# Remodelling a nanobody against a Gracilibacillus ABC transporter

The surface covered by this nanobody is mostly helical, mixing aromatic side chains with many glutamates. It belongs to an ABC transporter from Gracilibacillus, of which the sequence here may be a single domain.

Target: MENAILNIFEDWEKKLENDEWYFQNAYENLVEGLTSEEAFLQIPAIIHILLKTVDCFLLSEGVEILIGIYHIADTTQVHPFFEEKRVDIEHHLSKHGDQHAQEVYGALKRRTYA

Starting nanobody: QVQLQESGGGLVQAGGSLRLSCAASGRSIRHFPMGWYRQAPGKERELVATITSLDSTNYADSVRGRFTIARDNAKNTVYLQMNSLNPEDTAVYYCNARDPGIHRRGEYEYWGQGTQVTVSS

Predicted starting complex, target first:
């Protein structure tokens, strides 16, 4: 999954300008056929990409992918790797994210801590 | 759900200026494609200006060089600055937003209620 997300983010500005639905379509292709168990197992790969990403737009899209993966996993269980990296993720979003990315991350937190 | 509210319309003389505002509530519009449309009595609704998720802008030929669309993310608002107005610009102006969110395919286009602009000679 990590390489698939890297391909989604490659040349993303041009792709998005050619199709306002680019990220929605790319996400649907990314998660096609995933089971709940497979989706949960992919959470570390998404976190790894988030921690490498410094563009605030892509950070928002990366957190949206993580929300979608948690929806497919259909659990409120916090993945052990997510818990291990929580402080790093929040620091990274504070440093490189914008208000929109913070709103999206807030939605993820409510799903996993409610 | 996003709610859009236009303001700033009114009566203005030809050659004058107005600035329309489209305030969004419910969610951030930071990444939304947005647009202004207008509809004169007895005419079809027509595109006036658009702004993409990456702030690229486009304009109808009839307003290019006179109108400017801009986004202010801190105020969750999109503006239409209208200069050198003429009577043919008289219409109800509507704000439009499209939510490209990855979790909700088929969601959503949102419209405001419209604001009247009347340009007198």
């Amino acid at each position: 999954m990590e390489n698939a997300i890297l391909n989604i983010f490659e040349d993303w500005e041009k792709k998005l300008e050619n199709d306002e639905w680019y990220f929605q379509n790319a996400y649907e292709n990314l998660v096609e056929g995933l089971t709940s168990e497979e989706a949960f197992l992919q959470i570390p790969a998404i976190i790894h990409i988030l921690l490498k990403t410094v563009d605030c737009f892509l950070l928002s899209e990366g957190v949206e992918i993580l929300i979608g993966i948690y929806h497919i996993a259909d659990t409120t269980q916090v993945h052990p790797f997510f818990e291990e990296k929580r402080v790093d993720i929040e620091h990274h979003l504070s440093k490189h994210g914008d208000q929109h990315a913070q709103e999206v991350y807030g939605a993820l937190k409510r799903r996993t801590y409610a | 759900q996003v709610q859009l509210q236009e303001s700033g319309g009114g009566l203005v003389q030809a050659g004058g200026s107005l600035r329309l505002s489209c305030a969004a509530s419910g969610r951030s519009i930071r990444h939304f494609p947005m647009g202004w449309y207008r509809q004169a009595p007895g005419k079809e609704r027509e595109l006036v200006a658009t702004i993409t998720s990456l702030d690229s802008t486009n304009y109808a030929d009839s307003v290019r060089g006179r109108f400017t669309i801009a986004r202010d993310n801190a105020k969750n608002t999109v503006y239409l600055q209208m200069n050198s107005l003429n009577p043919e610009d008289t219409a109800v102006y509507y704000c439009n937003a499209r939510d490209p969110g990855i979790h909700r395919r088929g969601e959503y286009e949102y419209w405001g209620q419209g604001t009247q602009v009347t340009v007198s000679s």

Numbering runs sequentially along each chain rather than following an antibody scheme. All structures and binding outcomes are computed, with no affinity measurements behind them. Every replacement is in the binder, and each trial is built on and compared with the baseline, the best design so far.

## Trial 1: S53F and I102V

Binder Ser53 in CDR2 rests against target Phe57, while binder Ile102 in CDR3 contacts target Tyr27, Glu64 and Ile65. In terms of predicted binding, the pair is a large improvement over the starting design and becomes the baseline.

The pose shifts. Phe53 lies along target Glu13, Leu16 and Glu17, while Val102 meets target Phe23, Tyr27 and Glu64 and hydrogen-bonds through its backbone to Glu61. Binder Arg27 takes over from Ser28 in bonding to target His100. The ring may bury more surface than serine, but neither replacement can be credited alone.

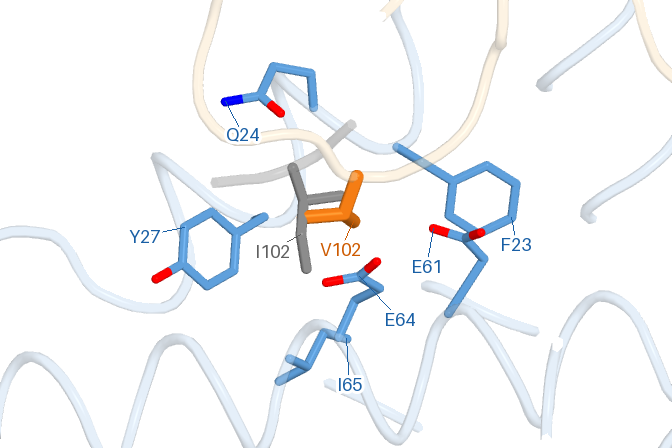
I102V beside target Phe23, Tyr27, Glu61, Glu64 and Ile65, with the old side chain gray, the new one orange and target residues blue. These views use one predicted model apiece and draw its polar contacts as dashes; the text follows the consensus of the predictions, so the two can differ.

## Trial 2: T52V and R98S

Binder Thr52 in CDR2 hydrogen-bonds to target Glu17, and binder Arg98 in CDR3 forms a salt bridge with target Glu20. The modelled interaction of this variant loses much strength against the baseline.

No reliable pose emerges. Valine lacks the hydroxyl and serine the charge that complemented these glutamates, so either loss could be responsible.

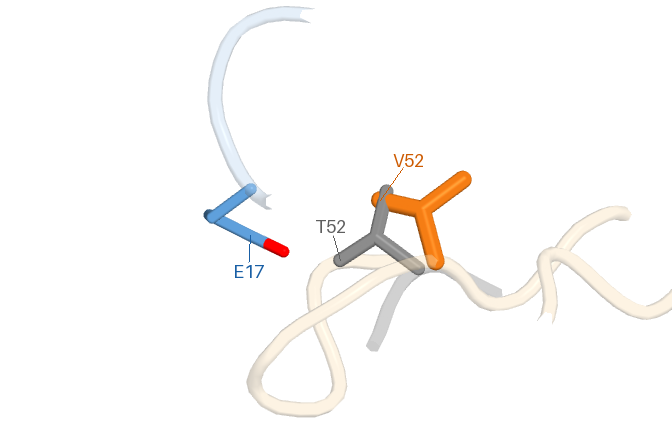
T52V near target Glu17, with the variant laid onto the earlier pose.

## Trial 3: H103G

Binder His103 in CDR3 lies against target Trp21 and Gln24, its backbone hydrogen-bonded to the latter. As a result of H103G, predicted affinity decreases sharply.

Glycine keeps no lasting contact with the target. Removing the ring probably leaves this patch uncovered and loosens the loop.

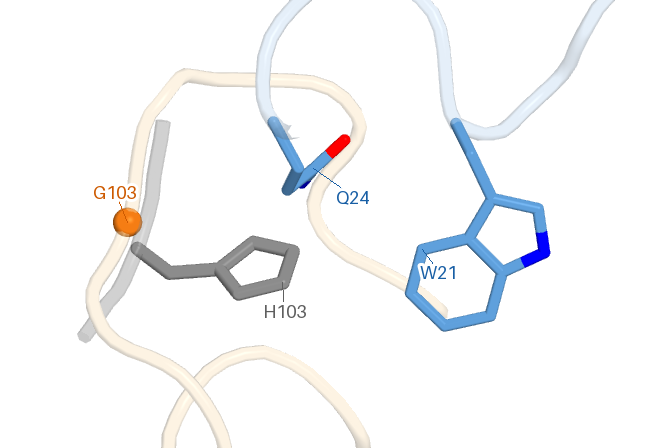
H103G beside target Trp21 and Gln24.

## Trial 4: F53H

Binder Phe53 covers target Glu13, Leu16 and Glu17. In the model, it seems that F53H is unfavorable to binding.

Histidine touches the same residues and adds a hydrogen bond to the target's Glu13 backbone, but binder Leu54 loses its backbone bond to target Glu17. A smaller, more polar ring probably suits the surface around Leu16 less well.

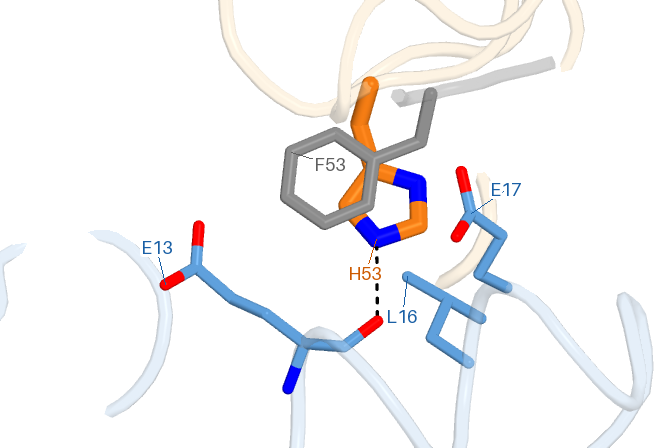
F53H beside target Glu13, Leu16 and Glu17.

## Trial 5: T52N

Binder Thr52 touches and hydrogen-bonds to target Glu17. For the binder in complex with the target, T52N is predicted to be a strongly affinity-reducing change.

The variant cannot be placed with confidence. Asparagine can also donate hydrogen bonds, so threonine's shape and hydroxyl position seem to matter beyond polarity.

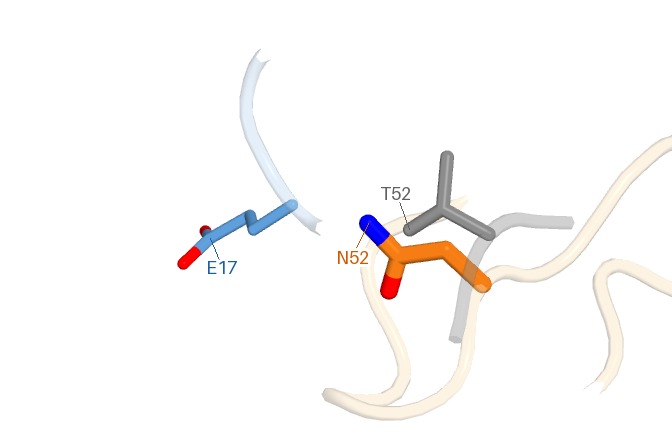
T52N near target Glu17.

## Trial 6: R98Y

Binder Arg98 leans on target Glu20 and pairs with its charge. In terms of computed binding, R98Y is a long step backward from the baseline.

Tyrosine touches target Glu20 and Trp21 but cannot form the salt bridge, and binder Pro33 loses contact with Glu20. Added aromatic packing apparently cannot replace the positive charge.

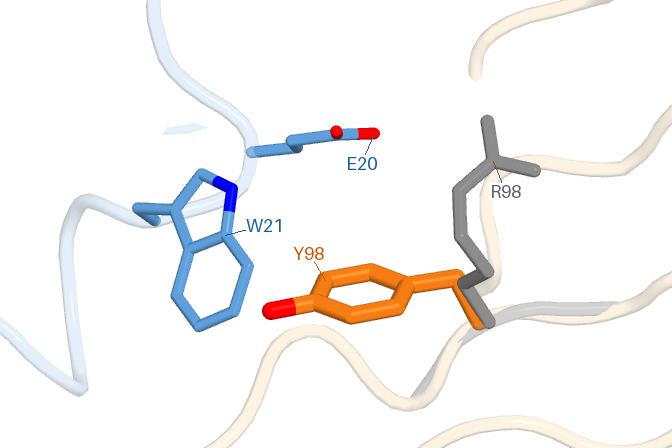
R98Y beside target Glu20 and Trp21.

## Trial 7: G101P

Binder Gly101 in CDR3 only grazes target Phe23, Gln24, Phe57 and Glu61. The G101P variant's interaction is expected to be far weaker than the baseline's.

The model finds no dependable pose. Proline adds bulk and restricts the backbone where the loop may need glycine's compactness or flexibility.

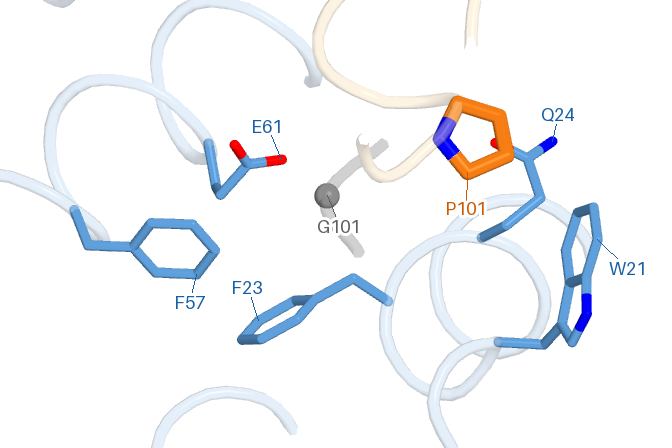
G101P amid target Phe23, Gln24, Phe57 and Glu61, with the variant laid onto the earlier pose.

## Trial 8: H31I

Binder His31 in CDR1 sits against target Trp12 and Phe57. As a result of H31I, predicted affinity increases, and the variant becomes the baseline.

Isoleucine touches the same rings. Binder Phe53 now also reaches target Trp12, and binder Arg104 gains a salt bridge with target Glu64. Isoleucine's compact, branched nonpolar shape may fit this aromatic patch better.

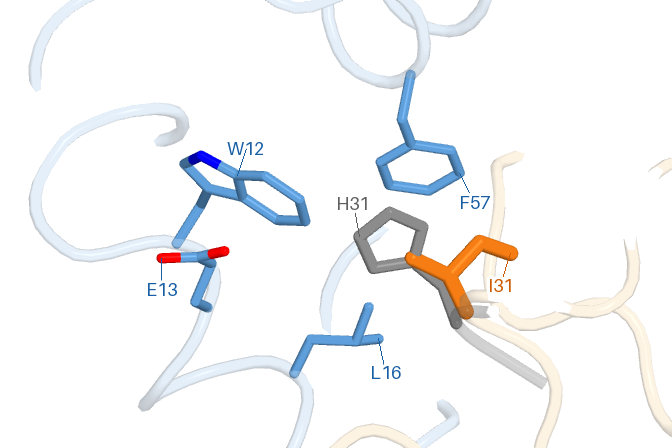
H31I beside target Trp12, Leu16 and Phe57.

## Trial 9: R27L

Binder Arg27 in CDR1 lies against target His100 and hydrogen-bonds to it. Placed in the baseline, R27L seems highly unfavorable to predicted binding.

No convincing pose is found. Leucine is shorter and has no side-chain donor, which suggests that this polar contact helps anchor CDR1.

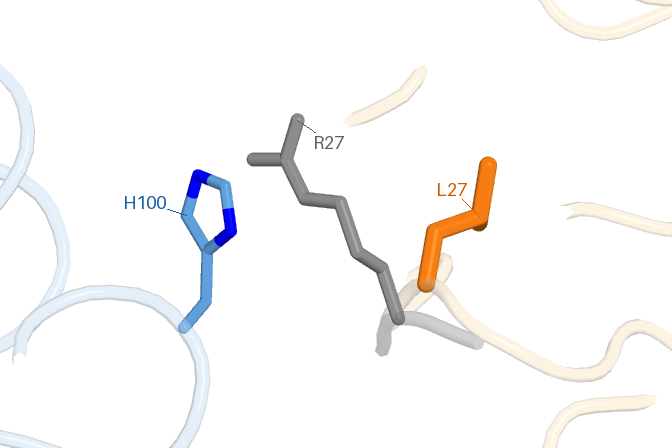
R27L near target His100, with the variant laid onto the earlier pose.

## Trial 10: R105L

Binder Arg105 in CDR3 touches target Trp21 and forms a salt bridge with target Glu28. In the modelled complex, R105L is an affinity-reducing change.

Leucine settles instead against target Ile67 and Val104, and binder His103 and Arg104 lose their backbone bonds to target Gln24. Without the charge pair, the loop seems to drift toward another patch.

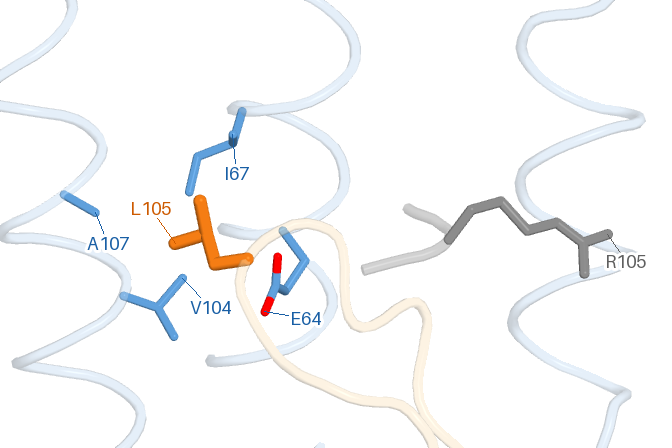
R105L near target Ile67 and Val104, with the old binder laid onto the new pose.

## Trial 11: R104P

Binder Arg104 in CDR3 touches target Tyr27, pairs with Glu64 and hydrogen-bonds through its backbone to Gln24. In terms of predicted binding, R104P is a major step backward from the baseline.

Proline contacts target Tyr27, Glu64 and Gly68 but has neither a charge nor a backbone NH. Losing the polar links probably outweighs this packing, even though binder Arg105 picks up Glu64.

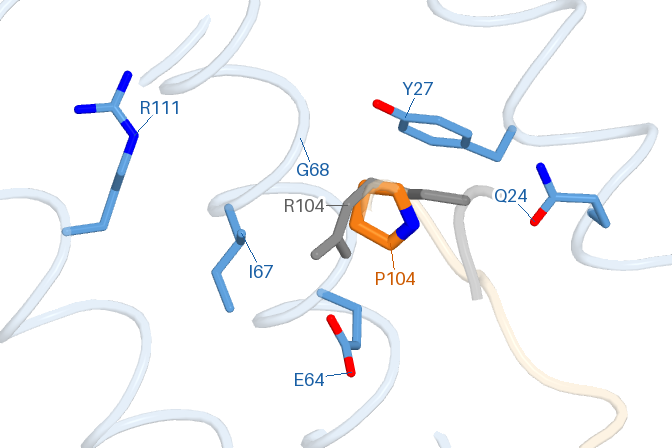
R104P beside target Gln24, Tyr27, Glu64 and Gly68.

## Trial 12: V102I

Binder Val102 nestles among target Phe23, Tyr27 and Glu64, with a backbone bond to Glu61. The V102I variant's computed interaction gains strength over the baseline, and the replacement is carried forward.

Isoleucine, the starting residue, keeps these contacts and also reaches target Ile65, probably filling the pocket more completely. In hindsight, this points to S53F as the helpful part of trial 1, although it is never tested alone.

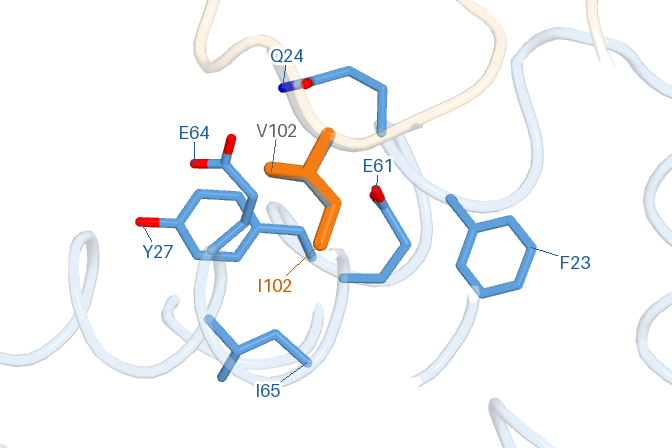
V102I among target Phe23, Tyr27, Glu61, Glu64 and Ile65.

## Trial 13: R105Y

Binder Arg105 makes a salt bridge with target Glu28. As a result of R105Y, expected affinity decreases steeply.

Tyrosine lies against target Glu103, Val104 and Ala107, with a backbone bond to Glu64, while binder His103 loses its hold on target Trp21 and Gln24. As with leucine, an uncharged residue appears to let CDR3 slip.

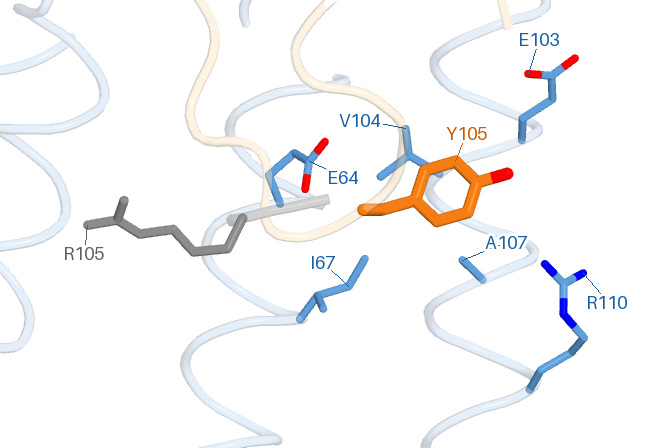
R105Y near target Glu64, Glu103, Val104 and Ala107, with the old binder laid onto the new pose.

## Trial 14: H103A

Binder His103 covers target Trp21 and Gln24 and makes a backbone bond to Gln24. It seems from the prediction that H103A is unfavorable to binding.

Alanine merely brushes target Gln24, and binder Arg104 loses its own bond to that residue. Together with the glycine result, this suggests that the ring itself is needed, since a less flexible small residue also falls short.

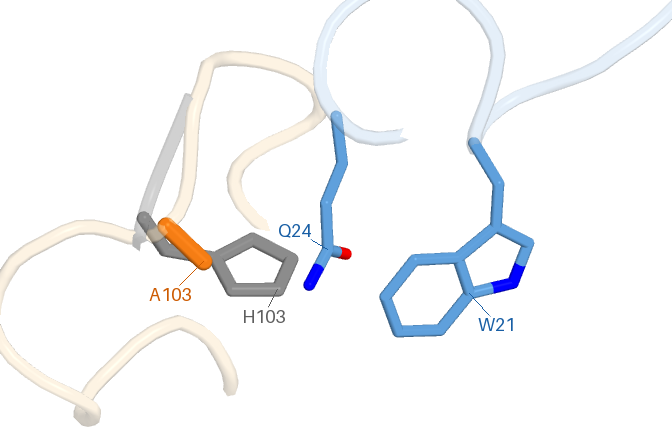
H103A beside target Trp21 and Gln24.

## Trial 15: I102L

Binder Ile102 fits among target Phe23, Tyr27, Glu64 and Ile65. For the complex as modelled, I102L is an affinity-reducing change.

Leucine keeps the backbone bond to target Glu61 but trades Ile65 for Gln24, and binder His103 and Arg104 lose their backbone bonds to Gln24. The isomers are equal in size, so branching probably decides the fit.

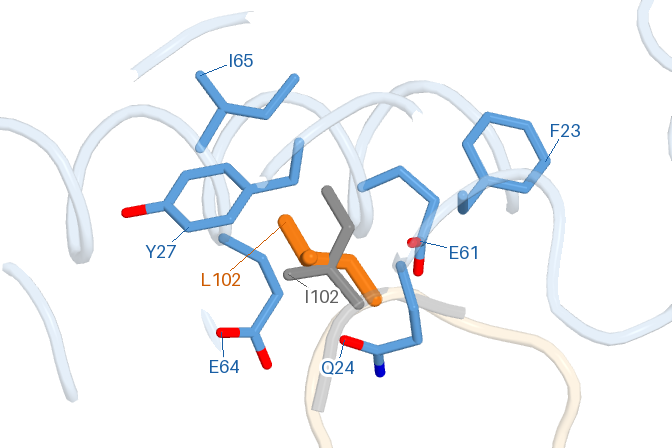
I102L among target Phe23, Gln24, Tyr27, Glu64 and Ile65.

## Trial 16: L54Y and R105Y

Binder Leu54 in CDR2 touches target Glu17 and bonds to it through the backbone, while binder Arg105 pairs with target Glu28. In terms of predicted binding, the combination falls far behind the baseline.

The binder repositions. Tyr54 hydrogen-bonds to the target's Glu17 backbone, Tyr105 moves to target Val104 and Ala107, and binder Thr52 releases Glu17. R105Y is already costly alone, so the effect of L54Y remains unclear.

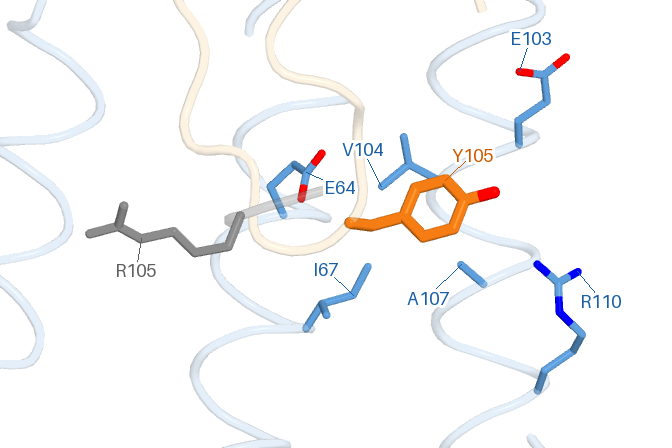
R105Y near target Glu64, Val104 and Ala107, with the old binder laid onto the new pose.

## Trial 17: L54G and I102Y

Binder Leu54 rests on target Glu17, and binder Ile102 occupies the pocket lined by target Phe23, Tyr27, Glu64 and Ile65. The variant's predicted interaction loses a great deal of strength against the baseline.

In an altered pose, Gly54 hardly reaches target Glu17, and Tyr102 lies on target Gln24 and Tyr27, away from Phe23 and Ile65. Tyrosine may be too bulky and glycine too small, but their effects cannot be separated.

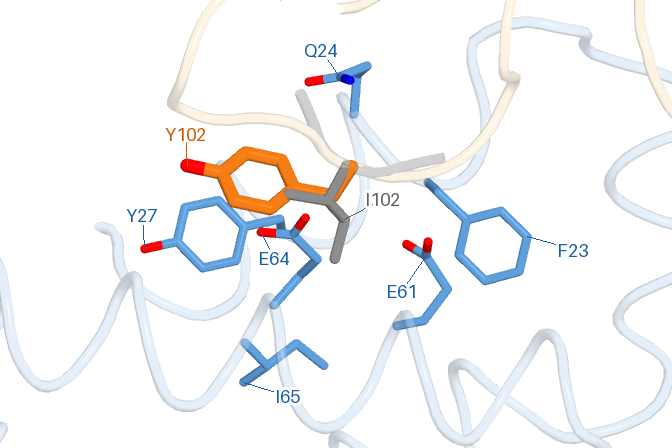
I102Y near target Phe23, Gln24, Tyr27 and Ile65.

## Trial 18: R104F

Binder Arg104 lies along target Tyr27 and Ile67, bonds through its backbone to Gln24, and engages both the backbone and charge of Glu64. As a result of R104F, computed affinity decreases.

Phenylalanine touches target Glu64 and Gly68 without any of those polar links. As with proline, nonpolar contact seems a poor substitute for them.

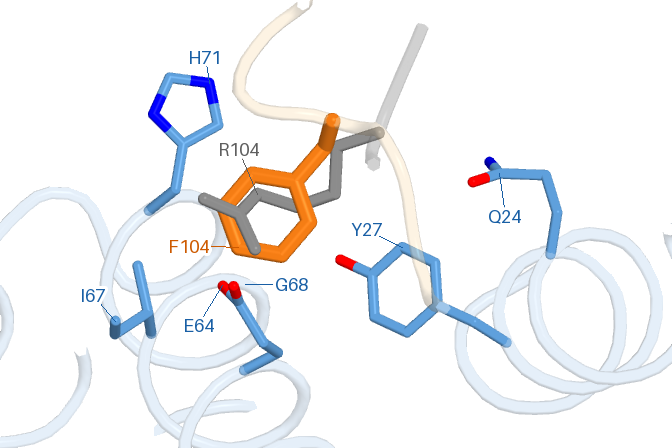
R104F beside target Tyr27, Glu64, Ile67 and Gly68.

## Trial 19: I31L

Binder Ile31 rests against target Phe57. It seems that I31L, placed in the baseline, is very unfavorable to modelled binding.

Leucine touches target Trp12 as well as Phe57, while binder Phe53 loses Trp12. Leucine's different branching may crowd the ring aside, though the contacts hardly explain so large a drop.

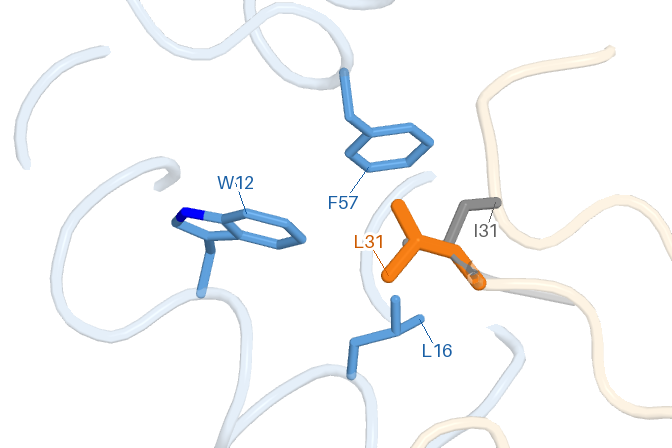
I31L beside target Trp12, Leu16 and Phe57.

## The resulting design

The best design is the variant from trial 12, which differs from the start only by H31I and S53F. It is predicted to bind far better than the start, with a confidently modelled interface.

Final nanobody: QVQLQESGGGLVQAGGSLRLSCAASGRSIRIFPMGWYRQAPGKERELVATITFLDSTNYADSVRGRFTIARDNAKNTVYLQMNSLNPEDTAVYYCNARDPGIHRRGEYEYWGQGTQVTVSS

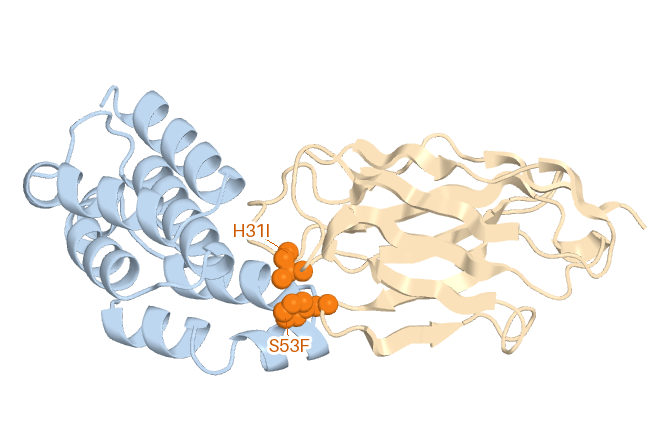
The final complex, with the target pale blue, the binder pale orange and side chains that differ from the start as orange spheres.

## What this target wants from a binder

The predictions favor closely fitted nonpolar side chains: binder Ile31 against target Phe57, binder Phe53 across target Trp12, Glu13 and Leu16, and binder Ile102 among target Phe23, Tyr27 and Ile65. Shape matters, as leucine does worse than isoleucine at both 31 and 102.

Around these, they favor polar partners. Binder Arg98, Arg104 and Arg105 pair with target Glu20, Glu64 and Glu28, respectively. Binder Thr52 bonds to target Glu17, and binder Arg27 to target His100. Binder His103 supplies a ring for target Trp21 and Gln24, next to a stretch of CDR3 that seems to need glycine at 101.

The models argue against trading these arginines for nonpolar or aromatic residues, shrinking binder His103, placing proline at 101 or 104, or assuming that a similar polar residue can stand in for binder Thr52.